The target was a DUF4242 domain-containing protein from Halobacteria, and the sequence used may represent just one of its domains. The site was a largely helical surface, rich in glutamate, with alanines, glycines and a few arginines between the acids.

Target sequence: MTDQDLIDFGIWRRMNEDVTTEEAKRDALEASQGAIAELREEGLEVEWVRTDVLEDPDDDTDCAYCHYRASSEEVIREHSERAGLPVTELTRMDDQFDRSDLE

Starting antibody Fv: VH: QVHLVQSGSELKKPGASVKVSCKASGYNYTLKAVKWVRQAPGQGLEWMGWINPVLGNIAYAQGFTGRFVFSLDTSVDTAFLEISSLKTEDTGIYYCATRYYSGTFSRSSPYYYIEVWGRGTLVTVSS VL: QSVLTQPPSASGTPGQSVNISCSGSSSNIGSDYVYWYQQLPGTAPKLLIYRDSYRPSGVPDRFSGSKSDTSASLAISGLRSEDEADYYCATFDSSIKEILFGGGTKLTVL

Predicted complex (target, then binder):
Amino acid sequence: MTDQDLIDFGIWRRMNEDVTTEEAKRDALEASQGAIAELREEGLEVEWVRTDVLEDPDDDTDCAYCHYRASSEEVIREHSERAGLPVTELTRMDDQFDRSDLE
Amino acid sequence: QVHLVQSGSELKKPGASVKVSCKASGYNYTLKAVKWVRQAPGQGLEWMGWINPVLGNIAYAQGFTGRFVFSLDTSVDTAFLEISSLKTEDTGIYYCATRYYSGTFSRSSPYYYIEVWGRGTLVTVSS
Amino acid sequence: QSVLTQPPSASGTPGQSVNISCSGSSSNIGSDYVYWYQQLPGTAPKLLIYRDSYRPSGVPDRFSGSKSDTSASLAISGLRSEDEADYYCATFDSSIKEILFGGGTKLTVL
Repeated sequence: MTDQDLIDFGIWRRMNEDVTTEEAKRDALEASQGAIAELREEGLEVEWVRTDVLEDPDDDTDCAYCHYRASSEEVIREHSERAGLPVTELTRMDDQFDRSDLE
Repeated sequence: QVHLVQSGSELKKPGASVKVSCKASGYNYTLKAVKWVRQAPGQGLEWMGWINPVLGNIAYAQGFTGRFVFSLDTSVDTAFLEISSLKTEDTGIYYCATRYYSGTFSRSSPYYYIEVWGRGTLVTVSS
Repeated sequence: QSVLTQPPSASGTPGQSVNISCSGSSSNIGSDYVYWYQQLPGTAPKLLIYRDSYRPSGVPDRFSGSKSDTSASLAISGLRSEDEADYYCATFDSSIKEILFGGGTKLTVL
């Protein structure tokens, strides 16, 4: 499988705990990177692009919105399972734009 | 609670073939990815490769690209290693292993990272 | 060079600590995660450490893994006679795209 077939996915994760401490961020990143490495050993590419930590509007815990690239939704779900990261909602990203598009 | 049960010892002559099985059992477990490791008598561990048919991947280590074939029958949760044109240097113990995961990392409930190995299948190739 | 080098043997007395080293390169230990295995005589390997420093459930905390640059180390504190086994490091090598095992270290508890 080649890197050239990667698709952008958005992953909503209800974390059910506070994940803003440096320790919590480090642990989550290490788990994610470990799962990425293990999948790469199996010939599957997963790329982490960015994570935004958000307050859960319904309780006092955090949610994470993650942007990842992979060849399929199944690979994303496999990565999350291996990393022990919850998947509340997973959607293929359609398009995006930012300040550079104001030019 | 996943167990990997490997087929019994094999005694073969050079030039024959052998097929080793590795059956997964456990509560609601579906075998996804299986790795294979060889250990020659008195030697260390040697990586052979893996198979993950759910994700469409199969890889053989460089020394195992010819006579070694991995397969997986998901209907019976069994992985197979077939070795053709057996040579005396193929003598050794062949292990299968799999990983599975449970829970979520960094939560109050435990996260489990589990790797299970079969007990190994001894293949002896002698004339 | 795609080789993981371990000392062929190590020893200690009950209650002491030992370290088992694993030397590699930037294409393996330096860029990928290290795993440690224990193989008791006559048995299959057992995972002791995953992703450099984490222990699976059921592995005592007297086993710990660490890594720096292109070397990894397994530390065993409070040695016990049941720790007498072969120990292997393993990691992925990106240059050859394969898992490497170290040659193994035979630990003797005197």

HC and LC mark the antibody's heavy and light chains, each numbered sequentially, and residues without either label belong to the target. Every structure and binding effect here came from computation, not experiment. Each candidate was built on the current lead and compared with it, beginning with the starting antibody.

## Candidate 1: HC positions 111 and 113

HC Y111F/Y113K was predicted to be neutral. In CDR-H3, HC Tyr111 had hydrogen-bonded to the Arg82 backbone and rested on Ala83 and Gly84. Phenylalanine lost that bond but lay against all three residues. HC Lys113 replaced tyrosine's hydrogen bond and packing at Glu38 with a salt bridge. These exchanges may have balanced out, and neither edit was kept.

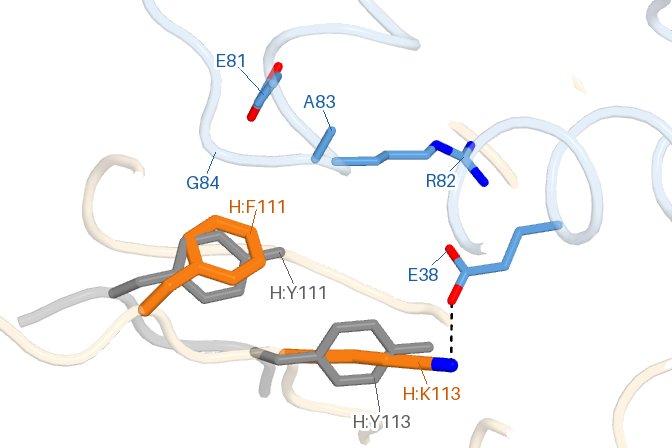
HC Y111F/Y113K near Glu38, Arg82, Ala83 and Gly84, with old side chains gray, new ones orange and target residues blue. Only one of the repeated predictions is pictured each time, with dashes for its possible hydrogen bonds; the text counts only contacts that most of the models share.

## Candidate 2: HC position 101

The prediction for HC Y101W was also neutral. Tryptophan packed against Glu81 and Arg82, as this CDR-H3 tyrosine had, and added a hydrogen bond to the Glu81 backbone. Either aromatic ring apparently served, and the current lead stayed.

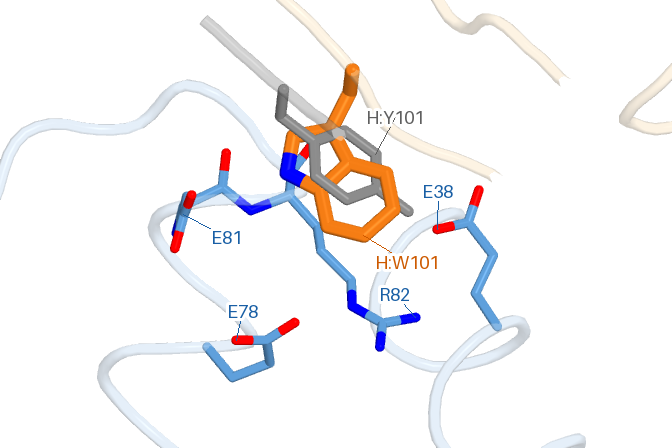
HC Y101W with Glu78, Glu81 and Arg82.

## Candidate 3: HC position 101 and LC position 33

HC Y101D with LC Y33Q was predicted to be strongly deleterious. No reliable model of the complex emerged. The pair removed the ring on Glu81 and Arg82 and the CDR-L1 ring on Gly34 and Ala37. An aspartate near Glu81 could have been repelled, but the two edits' effects could not be separated.

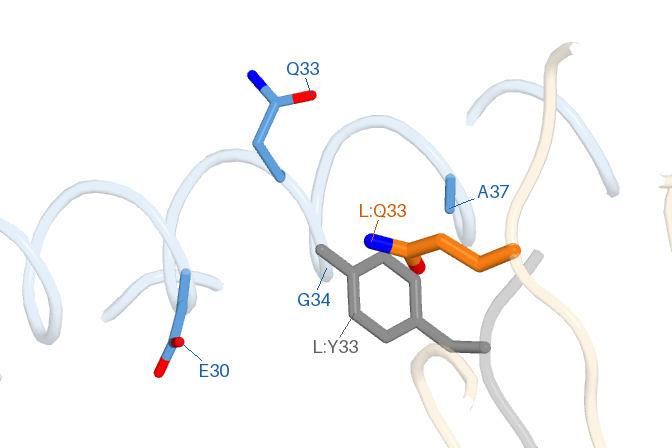
LC Y33Q with Gln33, Gly34 and Ala37.

## Candidate 4: LC positions 32 and 33

LC D32E/Y33H was predicted to be harmless, without being helpful. LC Glu32 kept aspartate's salt bridge to Arg40 and no longer sat close to the like-charged Glu41. Histidine covered Gly34 and Ala37 as tyrosine had. These conservative edits largely preserved the contacts, and were not adopted.

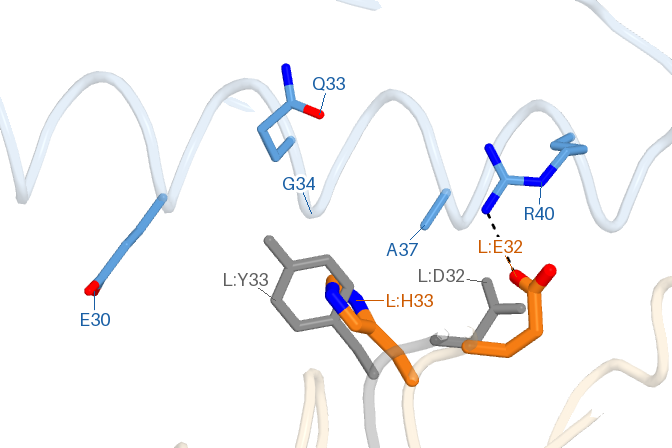
LC D32E/Y33H with Gly34, Ala37 and Arg40.

## Candidate 5: HC positions 101 and 113

HC Y101P/Y113K gave a poorer predicted binder. HC Lys113 again paired with Glu38, but proline made no lasting contact where tyrosine had covered Glu81 and Arg82. LC Arg51 also lost its salt bridge to Glu38. Since the lysine had been tolerated in candidate 1, proline was the likelier cause, perhaps through lost packing or a constrained loop.

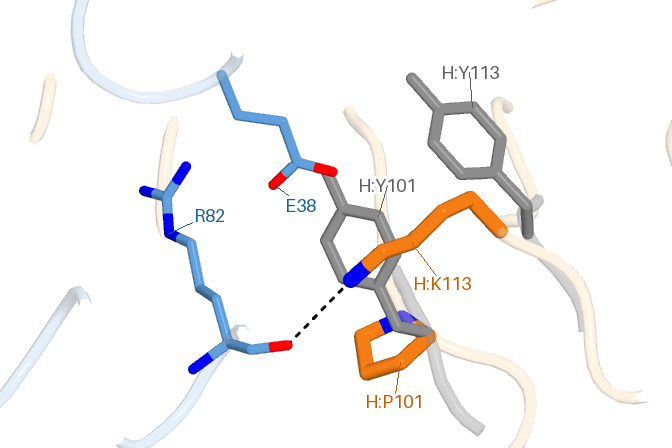
HC Y101P/Y113K near Glu38 and Arg82, with the old binder laid onto the new pose.

## Candidate 6: HC position 99

On its own, HC R99N was predicted to destabilize the complex severely. This CDR-H3 arginine had formed a salt bridge with Glu38, and with asparagine the antibody could not be placed with confidence. A short, neutral side chain probably lacked the reach and charge for this acidic patch.

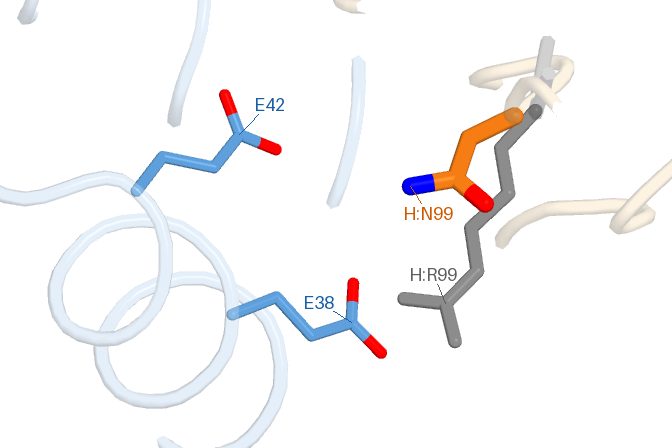
HC R99N near Glu38 and Glu42, with the variant laid onto the earlier design's pose.

## Candidate 7: LC position 32

LC D32N was predicted to be beneficial, and became the current lead. Aspartate had bridged to Arg40 while sitting near Glu41, whereas asparagine made no consistent contact. Elsewhere, HC Arg99 gained a salt bridge to Glu42 and a hydrogen bond to the Glu38 backbone, while LC Arg51 lost its bridge to Glu38.

Glutamate had also avoided Glu41 in candidate 4, with no gain. The benefit may therefore have come from shedding a negative charge altogether against so acidic a target, even at the price of a salt bridge.

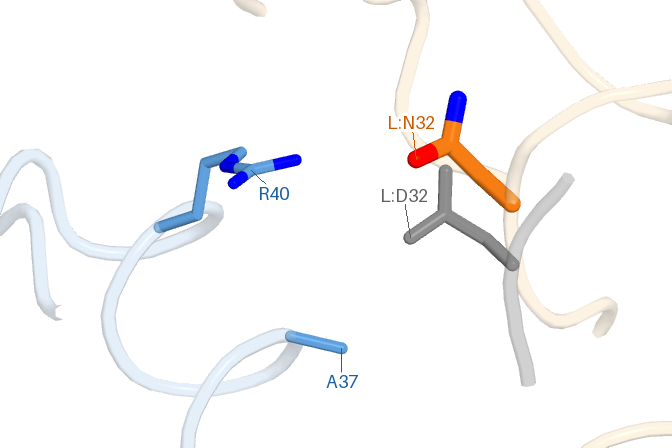
LC D32N with Ala37 and Arg40.

## Candidate 8: HC positions 54 and 55

HC V54P/L55W was a far poorer predicted binder. In the current lead's CDR-H2, valine had nestled against Leu44, Glu74, Val75 and Glu78, and leucine against Glu74. Neither replacement held a contact, and the antibody shifted on the target. Proline's rigidity, tryptophan's bulk or both may have spoiled the fit.

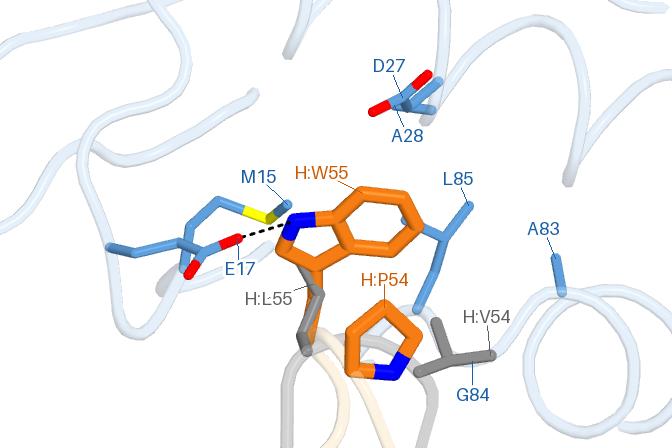
HC V54P/L55W, with the old binder laid onto the new pose and Met15, Glu17, Asp27 and Leu85 among the residues drawn.

## Candidate 9: HC positions 52 and 113

HC N52H/Y113F was predicted to be harmful. In CDR-H2, asparagine's hydrogen bond to Glu42 gave way to histidine's glancing contacts with Glu42, Glu78 and Arg82. HC Phe113 packed on Glu38, which tyrosine had only brushed in this lead, but HC Arg99 lost its hold on Glu38 and Glu42. Weaker polar pairing was a plausible cause, though neither edit was tested alone.

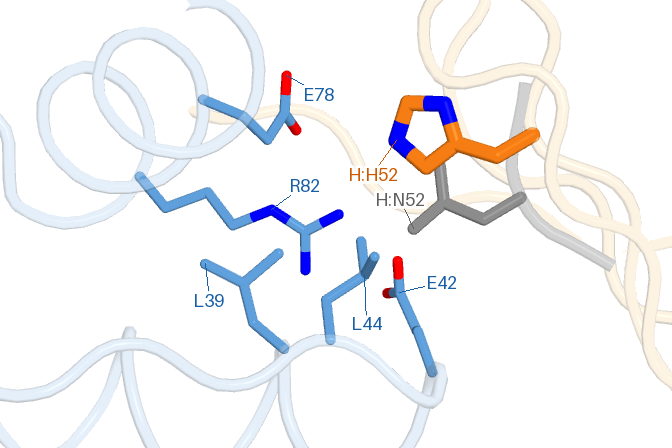
HC N52H with Glu42, Glu78 and Arg82.

## Candidate 10: LC position 92

The single edit LC F92V was predicted to destabilize the complex. This CDR-L3 phenylalanine had spanned Arg40 and Glu41, while valine reached only Glu41. HC Asn57 also let go of Glu42 and Leu44, although HC Arg99 and HC Tyr113 gained bonds to Glu38. The broad ring probably covered those long target side chains better.

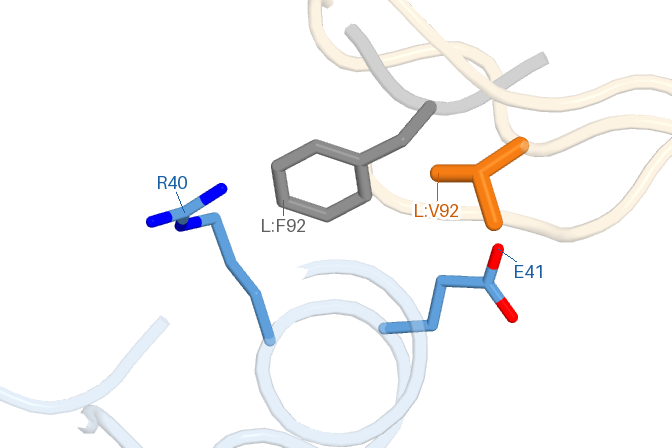
LC F92V with Arg40 and Glu41.

## Candidate 11: HC position 111

Made alone, HC Y111F was predicted to be deleterious. Tyrosine had rested on Ala31 in this lead, and phenylalanine lay on Ala83 instead. That shift did not clearly explain the loss. The same edit had been part of a neutral pair in candidate 1, so its effect may have depended on the surrounding sequence.

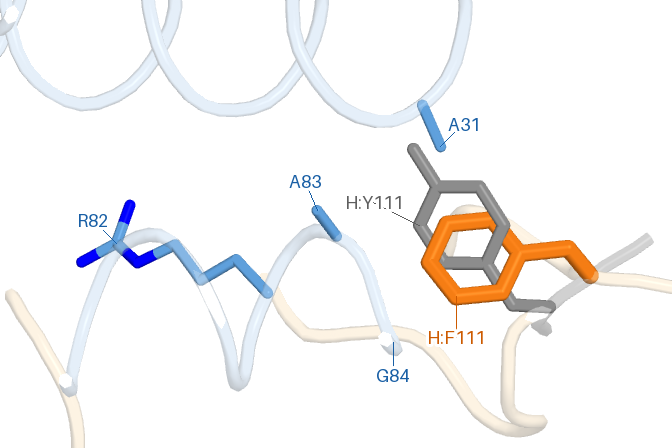
HC Y111F with Ala31, Arg82 and Ala83.

## Candidate 12: HC position 54 and LC position 33

HC V54L with LC Y33V made a better predicted binder, and both edits entered the current lead. HC Leu54 merely grazed Glu78, giving up valine's wider packing, and LC Val33 sat on Ala37 as tyrosine had. Around them, HC Arg99 traded its salt bridge with Glu41 for one with Glu38, HC Tyr113 hydrogen-bonded to Glu38, and HC Tyr101 packed on Glu81. The edited residues' own contacts did not explain the gain, which may have come from CDR-H3 settling differently.

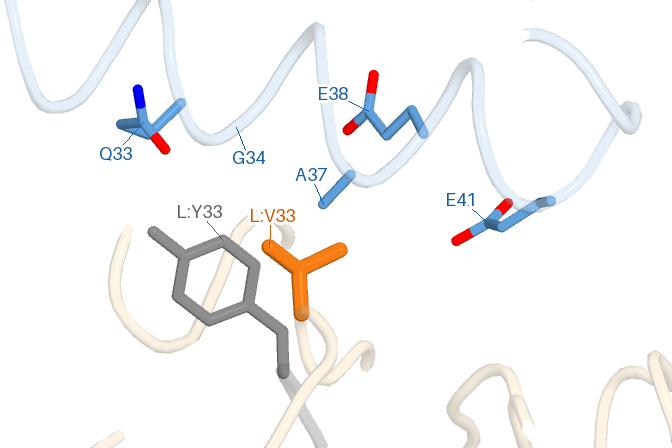
LC Y33V with Gly34, Ala37 and Glu38.

## Candidate 13: HC position 99 and LC position 92

HC R99Y with LC F92S was predicted to be very harmful. HC Tyr99 hydrogen-bonded to Glu78 and Arg82, but arginine's salt bridge to Glu38 was gone, as were HC Tyr113's contacts there. Serine touched Glu41 without reaching Arg40. Both positions had already suffered from single edits, so both losses may have contributed.

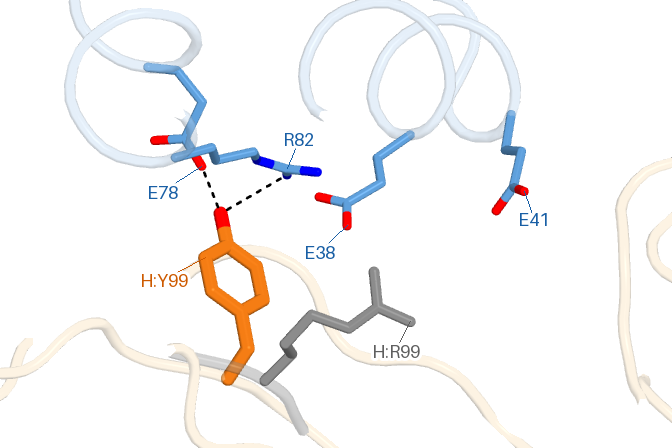
HC R99Y with Glu38, Glu78 and Arg82.

## Candidate 14: LC position 54

LC Y54F came out neutral in the predictions and was not retained. In CDR-L2, tyrosine's hydrogen bond to Glu30 became simple packing by phenylalanine, while HC Arg99 switched from Glu38 to Glu41. The hydroxyl seemed dispensable here.

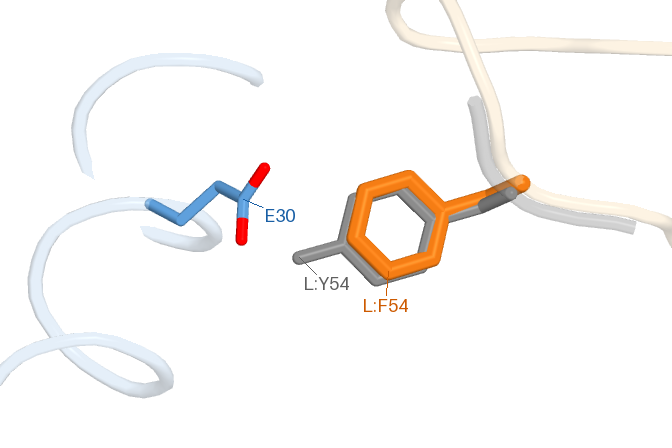
LC Y54F with Glu30.

## Candidate 15: HC position 101

With HC Y101Q, the antibody was a poorer predicted binder. Glutamine packed on Glu81 and hydrogen-bonded to its backbone, but lost tyrosine's contact with Arg82. HC Phe105 also lost its packing on Asp27 and its backbone bond to Gly84. New salt bridges elsewhere did not compensate. Together with the tryptophan, aspartate and proline candidates, this suggested a need for an aromatic face.

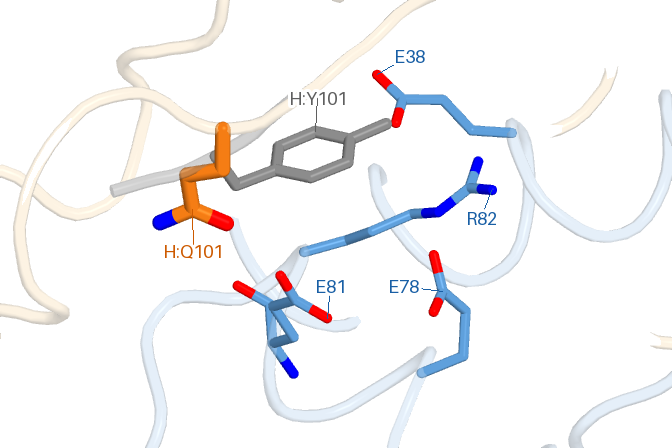
HC Y101Q with Glu78, Glu81 and Arg82.

## Candidate 16: HC positions 54 and 55

HC L54V/L55F was predicted to be neutral, leaving the current lead in place. The restored valine only skimmed Glu74, as leucine had Glu78. HC Phe55 extended leucine's contact with Leu44 to Glu74, Val75 and Glu78, yet the wider coverage brought no predicted advantage.

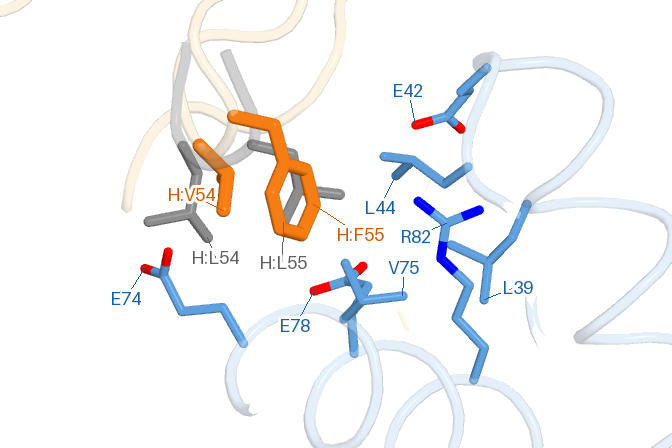
HC L54V/L55F with Leu44, Glu74, Val75 and Glu78.

## What the predictions favored

The best design was candidate 12, carrying HC V54L and LC D32N/Y33V. It was a far better predicted binder than the starting antibody, with moderate confidence in its modelled interface.

Final sequence: VH: QVHLVQSGSELKKPGASVKVSCKASGYNYTLKAVKWVRQAPGQGLEWMGWINPLLGNIAYAQGFTGRFVFSLDTSVDTAFLEISSLKTEDTGIYYCATRYYSGTFSRSSPYYYIEVWGRGTLVTVSS VL: QSVLTQPPSASGTPGQSVNISCSGSSSNIGSNVVYWYQQLPGTAPKLLIYRDSYRPSGVPDRFSGSKSDTSASLAISGLRSEDEADYYCATFDSSIKEILFGGGTKLTVL

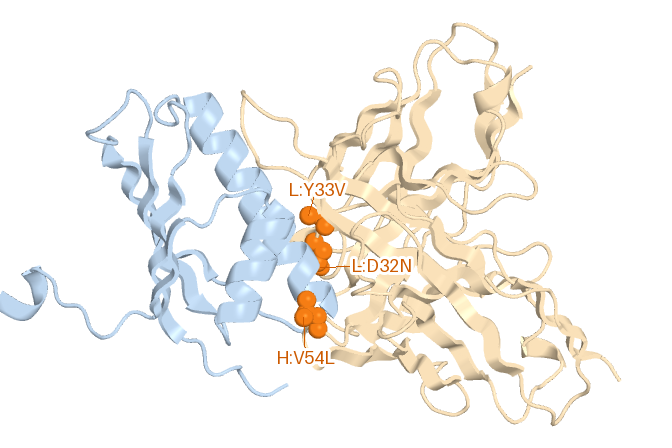
The final complex, with the target pale blue, the binder pale orange and side chains that differ from the start as orange spheres.

The predictions favored positive charges and hydrogen-bond donors facing the glutamates. HC Arg99 was the clearest case, joined at Glu38 by HC Tyr113 and LC Arg51. HC Asn52 bonded to Glu42 and HC Lys32 to Glu81. At LC position 32, neutral asparagine was preferred to an acid, and in the final model it hydrogen-bonded to Arg40.

They also favored aromatic rings at HC position 101, over Glu81 and Arg82, and at LC position 92, over Arg40 and Glu41. Tyrosine was the safer choice at HC position 111, beside the stretch from Arg82 to Gly84 that the unedited HC Phe105 also touched. There was more latitude at LC positions 33 and 54, and HC positions 54 and 55 accepted several hydrophobic residues.

The changes to avoid, on these predictions, were replacing HC Arg99 with a neutral residue, removing the rings at HC 101 or LC 92, and restoring the acid at LC 32. Proline in the heavy-chain contact loops was also suspect, though it was only tried alongside other edits.